Engineer: The target is protein FliT from Neptunomonas, possibly just one domain of it: MLAIIKQVFDITQEINQLCLNNEWQKIEQLQANRAQLIQQAEQLSIPDNESSSLEIDRLIREIQKTDALMMPKITQQIQALANERKKATQGAKMTKAYQST

The starting nanobody is: QVQLVESGGGLVQAGASLRLSCAASGSGVRSIMATMGWYRQAPGKQRELVAAITGPGGSTNYADSVKGRFTISRDRAKNMVYLQMNSLKPEDTAVYYCNFILPRDFGLEESWGQGTQVTVSS

Folding the sequences together gives this model.
């Protein structure tokens, strides 16, 4: 469990850096990888070792803190993507051309 | 979605004790990634953290104003979280809310109970 939660923490830090740099393409793949790791961790037994369990708790708290800081930028990006899809469905033929620029 | 139901509030005199309970249900209630906690909001004030319990180790966090008087605990088998409030003071008068936080694919899922009133008379 601890090794998996460390990977979740590392991915969370990387996502935060990409959010700050507005590199949204890479975030989707990292979010999917993080979600899979969280699901794997939830199927494991809780560690018997108190030191490992307390370190996991600390990492979870840091993950939650980082997620809370990212939420405003993530929400803003979701709205921006929804607006782009709306423009595309209104006959904006240049979606592919936009990617080539 | 996690649903939260608080109970145990009431009117008590200063120096008394109360125990708040929060029943959690729904998808994700048993997640090891979860934080459960208690917040409170007094009239004319912002909602503030009182106590929280995080992760498989059950690490706790308390506001300075309640440290040594309040104890958060949980029963993972029953999906319950409790707040034991001892040596209650008039300034503890507030609506107490149960809170559940879970990391998801897109940031945090955050759930709140309806609140339970605690009133401490002098």
């Amino acid at each position: 469990m601890l090794a998996i939660i460390k990977q979740v923490f590392d991915i969370t830090q990387e996502i935060n850096q990409l959010c700050l740099n507005n590199e949204w393409q890479k975030i989707e793949q990292l979010q999917a990888n993080r979600a899979q790791l969280i699901q794997q961790a939830e199927q494991l037994s809780i560690p018997d070792n108190e030191s490992s369990s307390l370190e996991i708790d600390r990492l979870i708290r840091e993950i939650q803190k980082t997620d809370a800081l990212m939420m405003p930028k993530i929400t803003q990006q979701i709205q921006a993507l929804a607006n782009e899809r709306k423009k595309a469905t209104q006959g904006a033929k240049m979606t592919k051309a936009y990617q080539s620029t | 979605q996690v649903q939260l139901v608080e109970s145990g509030g009431g009117l008590v005199q200063a120096g008394a004790s109360l125990r708040l309970s929060c029943a959690a249900s729904g998808s994700g209630v048993r997640s090891i990634m979860a934080t459960m906690g208690w917040y409170r909001q007094a009239p004319g004030k912002q909602r503030e953290l009182v106590a929280a319990i995080t992760g498989p180790g059950g690490s706790t966090n308390y506001a300075d104003s309640v440290k040594g008087r309040f104890t958060i605990s949980r029963d993972r088998a029953k999906n319950m979280v409790y707040l034991q409030m001892n040596s209650l003071k008039p300034e503890d008068t507030a609506v107490y809310y149960c809170n559940f936080i879970l990391p998801r694919d897109f940031g945090l899922e955050e759930s709140w109970g309806q609140g339970t009133q605690v009133t401490v008379s002098s």

How does it sit?

Analyst: All three CDR loops meet a mostly helical surface. CDR1 places Met33 against target Ile60, CDR2 hydrogen-bonds to target Asp57, and CDR3 rests on target Ile63, Gln64, Asp67 and Ala68. Numbering runs sequentially along each chain, with no antibody scheme. The structures and binding changes here are a model's predictions, not observations.

Engineer: What does the nanobody mutation p.Phe106Asp do in CDR3?

Analyst: Predicted affinity is about unchanged, so the starting design stays. Phenylalanine only grazes target Gln31 and Met71, and aspartate only grazes Met71 and Thr75, suggesting a peripheral position.

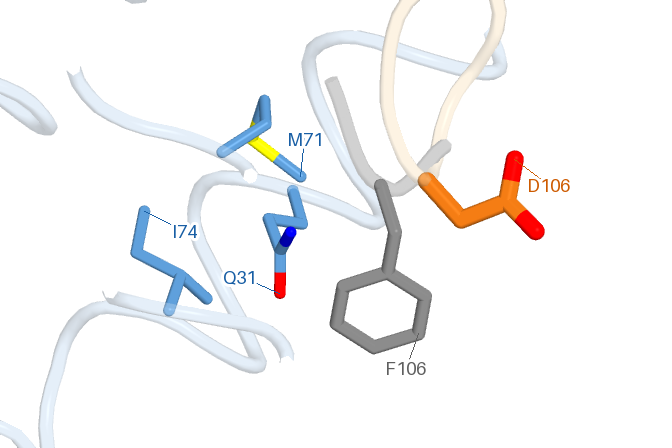
The p.Phe106Asp site, with the old side chain gray, the new one orange, and target Gln31, Met71 and Ile74 blue. In every panel, a dashed line is a polar contact in that particular model; a bond that most other predictions lack is treated as absent in the text.

Engineer: And p.Ala34Ser in CDR1?

Analyst: It is a predicted gain and becomes the best design so far. Both residues merely brush target Gln64, so the contacts don't explain why.

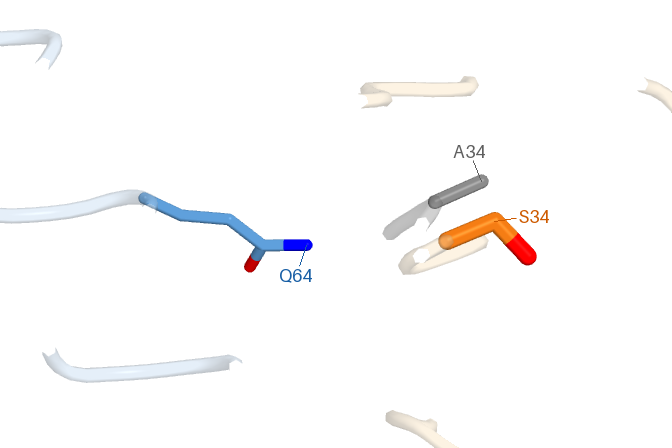
The p.Ala34Ser site with target Gln64.

Engineer: What about p.Gly57Asn in CDR2?

Analyst: It is roughly level by the score, and glycine stays. Asparagine keeps the backbone hydrogen bond to target Asp57 and adds contact with target Ser53, apparently too little to matter.

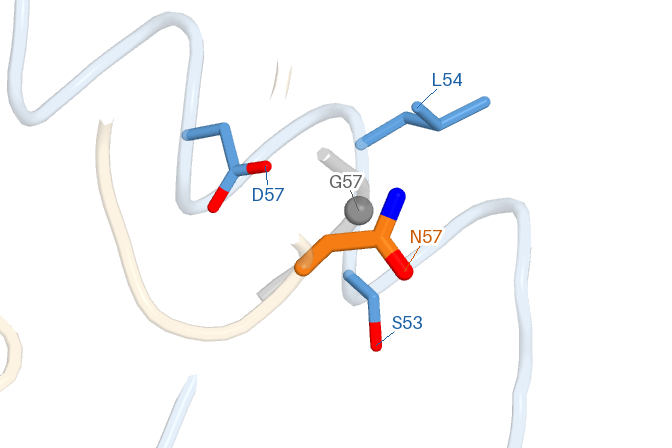
The p.Gly57Asn site with target Ser53, Leu54 and Asp57.

Engineer: How does p.Gly107Lys fare in CDR3?

Analyst: Predicted affinity decreases sharply. Glycine lightly touches target Arg34, Asp67 and Met71, while lysine skims only Met71. The pose shifts, and despite new contacts elsewhere, binder Ile32, Ile101 and Pro103 lose their packing against target Met1, Gln64 and Ile63, respectively. The loop may need glycine's small size or flexibility.

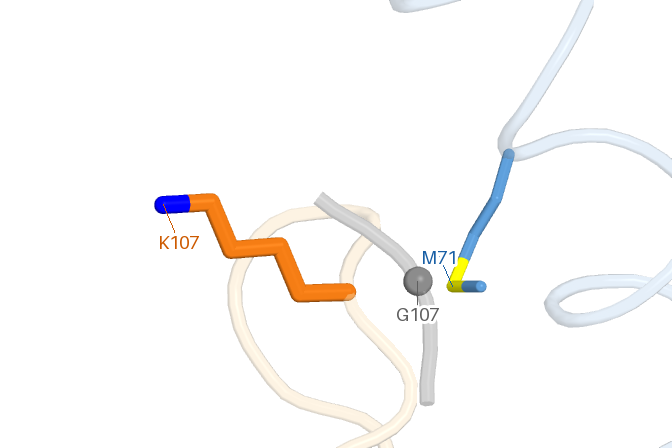
The p.Gly107Lys site with target Met71, the old binder overlaid on the new pose.

Engineer: What comes of p.Pro103Phe in the same loop?

Analyst: A large predicted loss. Proline rests on target Ile63 and Gln64, whereas phenylalanine meets Arg34, Ile38, Ile63 and Asp67. Binder Arg104 also loses its backbone hydrogen bond to target Arg34. The ring reaches further but may be too bulky here.

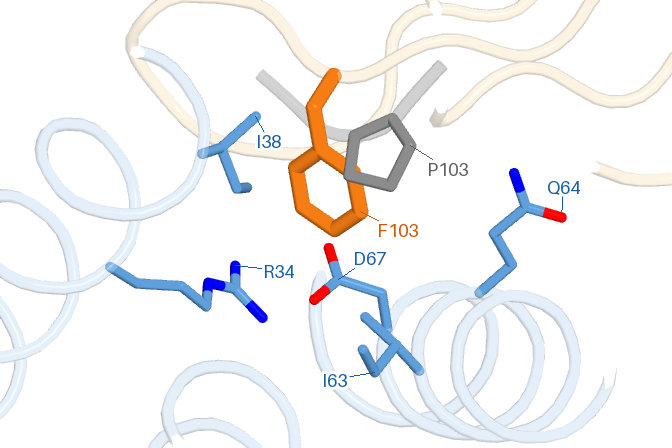
The p.Pro103Phe site with target Arg34, Ile38, Ile63, Gln64 and Asp67.

Engineer: And p.Pro103Leu?

Analyst: It is about as likely to bind, by the model, so proline stays. Leucine contacts target Ile38 and Ile63, while binder Met33 and Thr54 lose some packing. The same Arg104 bond disappears, so that loss alone is unlikely to explain phenylalanine's result.

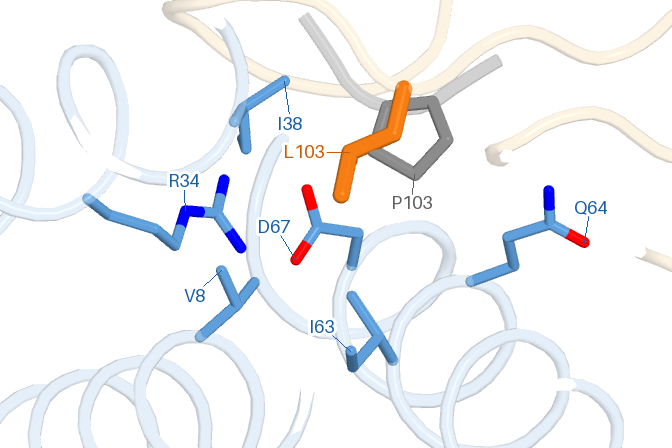
The p.Pro103Leu site with target Arg34, Ile38, Ile63 and Gln64.

Engineer: This round combines p.Ser31Phe and p.Ile32Val in CDR1 with p.Leu108Ser in CDR3. What happens?

Analyst: The design is far less likely to bind, by the model. Beforehand, Ser31 grazes target Glu42, Ile32 lies against target Met1 and Ile5, and Leu108 against target Gln64 and Asp67. The mutant cannot be placed reliably, and no single mutation can be blamed.

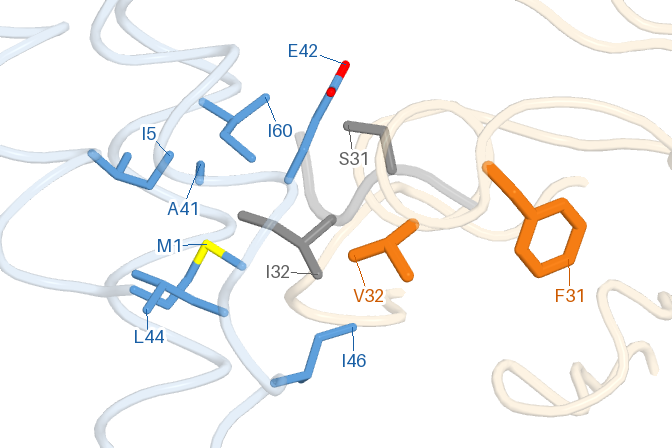
The p.Ile32Val and p.Ser31Phe sites with target Met1, Ile5, Ala41 and Glu42.

Engineer: What about p.Gly57Tyr in CDR2?

Analyst: Predicted affinity increases, making this the best design so far. Tyrosine retains the backbone bond to target Asp57 and spreads across target Ile46, Glu50, Ser53, Ile56 and Asp57. Its broad ring plausibly covers surface that glycine and asparagine leave open. Binder Ile32 also gains a backbone hydrogen bond to target Glu42, and binder Pro56 reaches target Ile60.

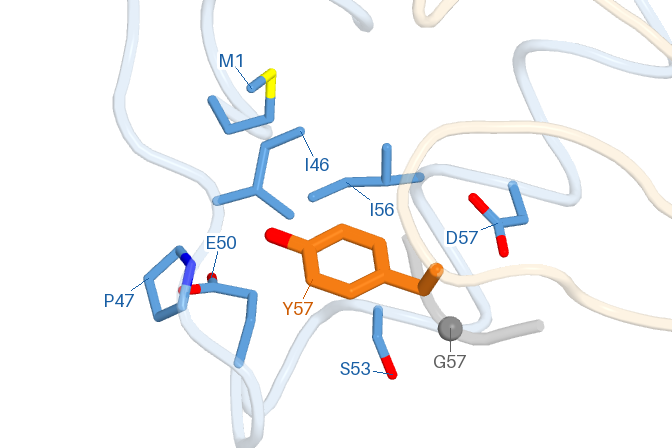
The p.Gly57Tyr site with target Ile46, Glu50, Ser53, Ile56 and Asp57.

Engineer: And nearby p.Ser59Met?

Analyst: It is expected to reduce affinity. Methionine lies along target Leu54, Asp57, Arg58 and Arg61 and keeps the backbone bond to Asp57, but serine's side-chain hydrogen bond is gone. Pairing a hydroxyl with that carboxylate seems worth more than the extra packing.

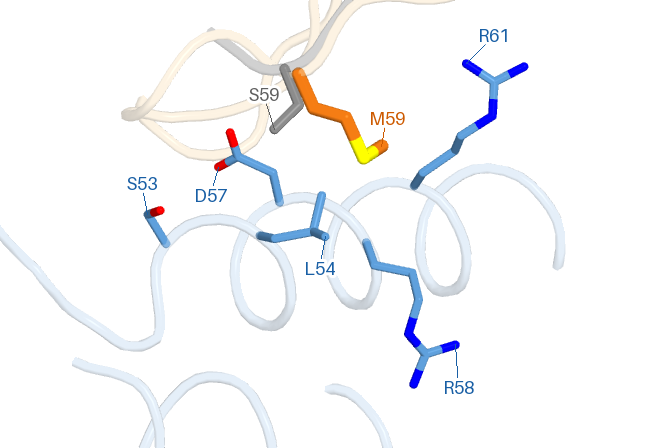
The p.Ser59Met site with target Leu54, Asp57, Arg58 and Arg61.

Engineer: How does p.Arg104Leu do in CDR3?

Analyst: It is inferior by the score. Either residue hydrogen-bonds to target Arg34 through its backbone, so the contacts leave this unexplained.

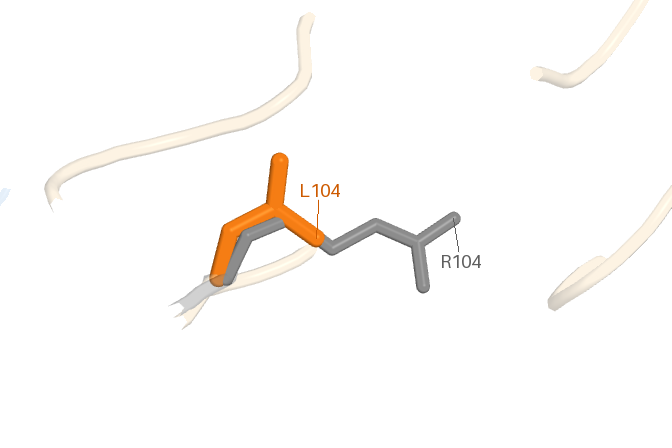
The p.Arg104Leu site, with no target residue near enough to draw.

Engineer: What about p.Met33Phe in CDR1 with p.Leu102Val and p.Pro103Val in CDR3?

Analyst: The combination is superior by the score, and all three carry forward. Methionine contacts target Ile38, Ile60 and Ile63. Phenylalanine nestles among target Ile5, Val8, Ile38, Ala41, Glu42 and Ile60, a largely hydrophobic patch that should suit a ring, and keeps the backbone bond to Gln64.

Val103 adds target Asp67 to proline's contacts, while position 102 has no lasting contact either way. Binder Asp105 gains packing on target Ala35, though CDR3's backbone bonds to target Arg34 and Gln31 are lost. This round cannot apportion the credit.

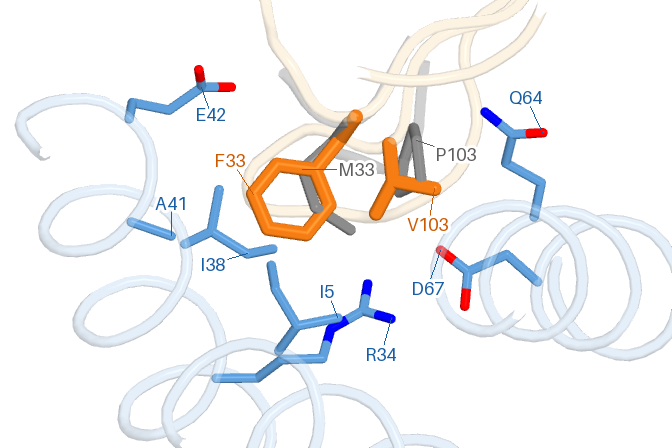
The p.Met33Phe and p.Pro103Val sites with target Ile5, Ile38, Ala41, Gln64 and Asp67.

Engineer: And p.Leu108His in CDR3?

Analyst: Predicted affinity decreases. Histidine touches target Asp67 and Ala68 but lacks leucine's packing on Gln64 and backbone bond to Asp67. Binder Val103 loses its Asp67 contact too. An aliphatic side chain may fit better than a polar ring.

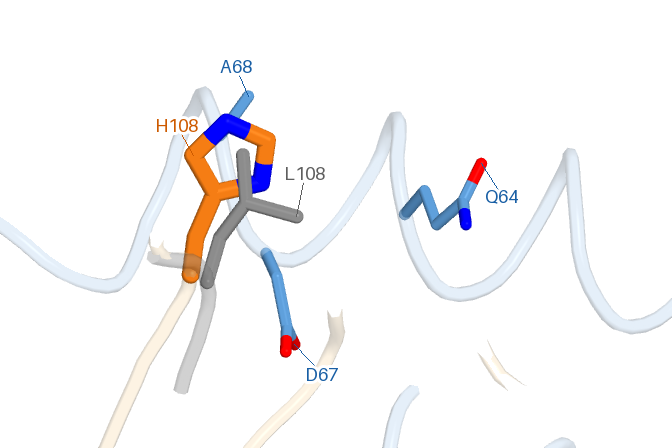
The p.Leu108His site with target Gln64, Asp67 and Ala68.

Engineer: What of p.Ser34Lys, p.Gly55Ala and p.Gly107Ser, one in each loop?

Analyst: Together they are far inferior by the score, and no dependable pose emerges. The original residues only skim the target. Replacing the glycines may disturb the loops, but lysine's effect cannot be separated from theirs.

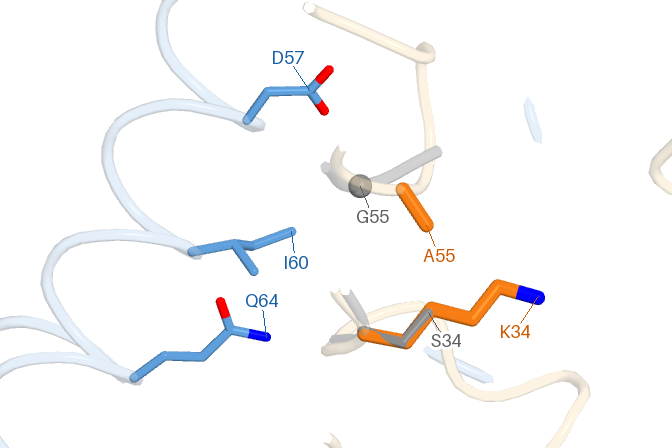
The p.Gly55Ala and p.Ser34Lys sites with target Asp57, Ile60 and Gln64.

Engineer: How does p.Phe33Leu fare in CDR1?

Analyst: It is expected to reduce affinity greatly. The backbone bond to target Gln64 survives, but of the ring's packing partners only target Ile38 remains. Binder Ile32 also trades its bond to target Glu42 for packing. Leucine probably underfills the patch.

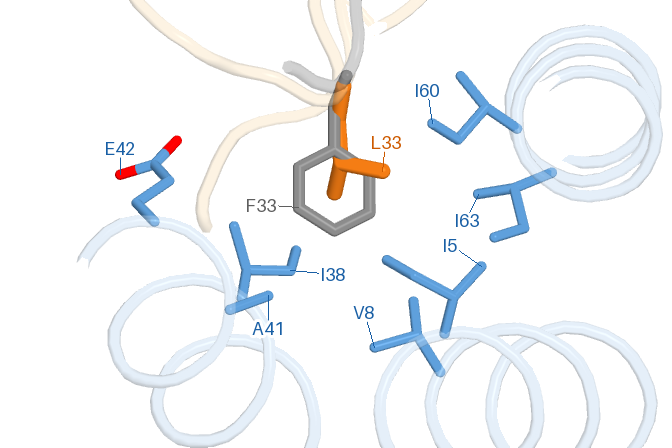
The p.Phe33Leu site with target Ile5, Val8, Ile38, Ala41 and Ile60.

Engineer: And p.Thr54Ile in CDR2 with p.Ile101Thr and p.Val103Pro in CDR3?

Analyst: That is a predicted loss. Position 54 keeps target Arg61 but loses Ile60, and position 103 loses target Asp67. Thr101 hydrogen-bonds to target Gln64 where isoleucine packs against it, and CDR3's bonds to target Arg34 and Gln31 return. The added bonds apparently fail to offset the lost packing, though no mutation is isolated.

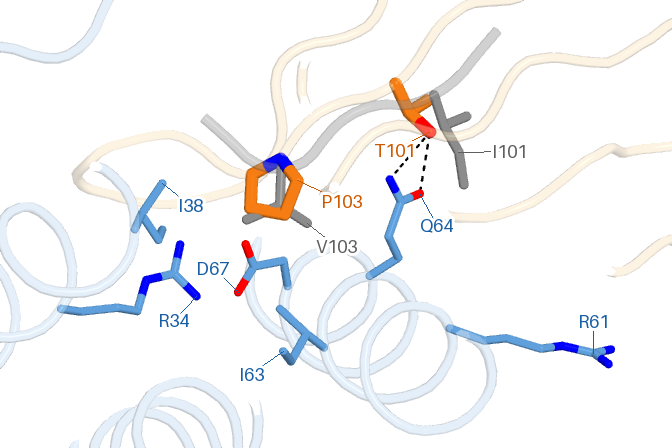
The p.Val103Pro and p.Ile101Thr sites with target Arg34, Ile63, Gln64 and Asp67.

Engineer: What about p.Ile32Pro and p.Ser34Tyr in CDR1, plus p.Ile101Thr?

Analyst: By the model, that design is less likely to bind. Proline touches target Ile46 in place of Met1 and Ala41, and the backbone bond to Glu42 goes, perhaps because proline has no amide hydrogen. Tyr34 only brushes target Gln64, while Thr101 keeps packing there and adds a backbone bond. Their separate effects are unknown.

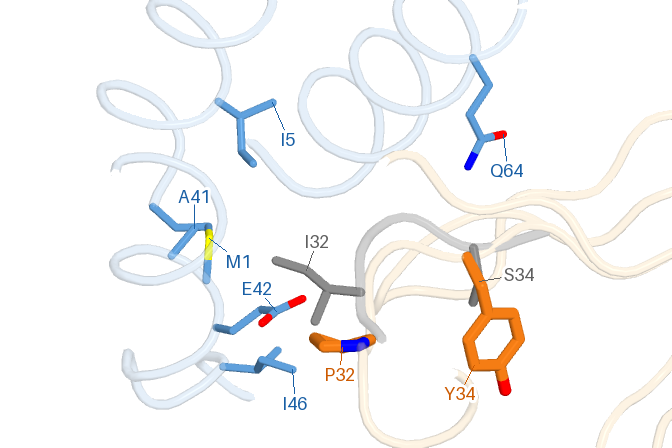
The p.Ile32Pro and p.Ser34Tyr sites with target Met1, Ala41, Glu42, Ile46 and Gln64.

Engineer: And p.Phe33Leu with p.Val103Ile and p.Asp105Glu in CDR3?

Analyst: Predicted affinity decreases. Leu33 contacts target Ile38, Glu42 and Ile60 but misses Ile5, Val8 and Ala41. Ile103 swaps target Asp67 for Ile38, and Glu105 stays on target Ala35. Losing the ring is a likely cause, given its result alone.

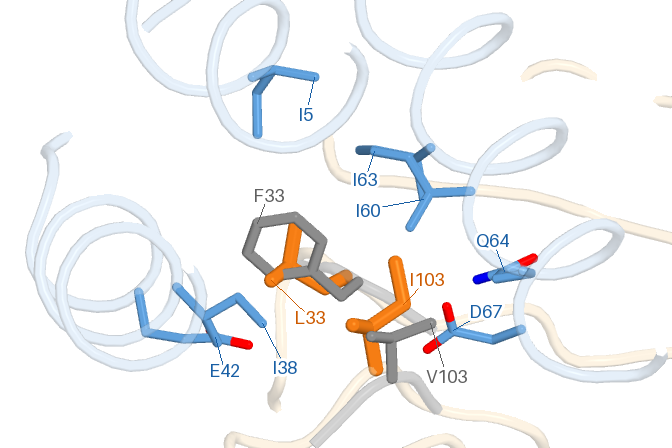
The p.Phe33Leu and p.Val103Ile sites with target Ile5, Ile38, Ile60, Ile63 and Asp67.

Engineer: Which design is best overall?

Analyst: The one carrying p.Met33Phe, p.Ala34Ser, p.Gly57Tyr, p.Leu102Val and p.Pro103Val. It is far superior to the start by the score, with a confidently predicted interface: QVQLVESGGGLVQAGASLRLSCAASGSGVRSIFSTMGWYRQAPGKQRELVAAITGPYGSTNYADSVKGRFTISRDRAKNMVYLQMNSLKPEDTAVYYCNFIVVRDFGLEESWGQGTQVTVSS

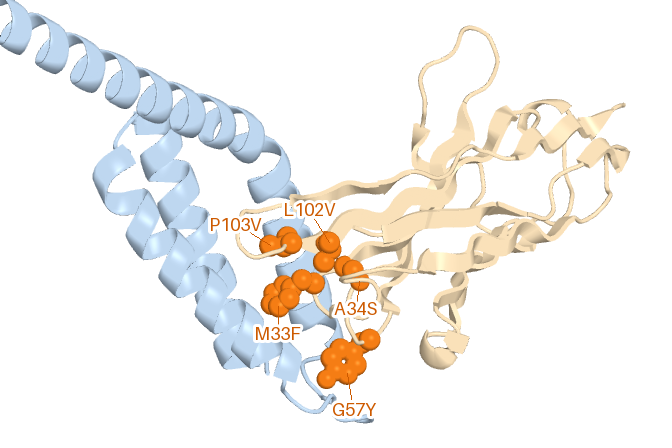
The final complex, with the target pale blue, the binder pale orange and the changed side chains as orange spheres.

Engineer: What does this target want from a binder?

Analyst: The predictions favor two aromatic anchors: Phe33 in the hydrophobic patch around target Ile5, Val8, Ile38 and Ile60, and Tyr57 across target Ile46 and Ile56, hydrogen-bonding to the backbone of target Pro47. They favor a small hydroxyl at binder position 59 for target Asp57, and aliphatic Leu108 against target Gln64, alongside Ile101 and a modestly sized nonpolar residue at 103. Binder Ser34 and Arg104 are preferred for reasons the contacts don't reveal.

They disfavor shrinking binder Phe33 to leucine, or placing phenylalanine at 103, lysine at 107, methionine at 59 or histidine at 108. Extra contacts alone do not ensure a predicted gain, so the side chain's size and chemistry need to suit its site.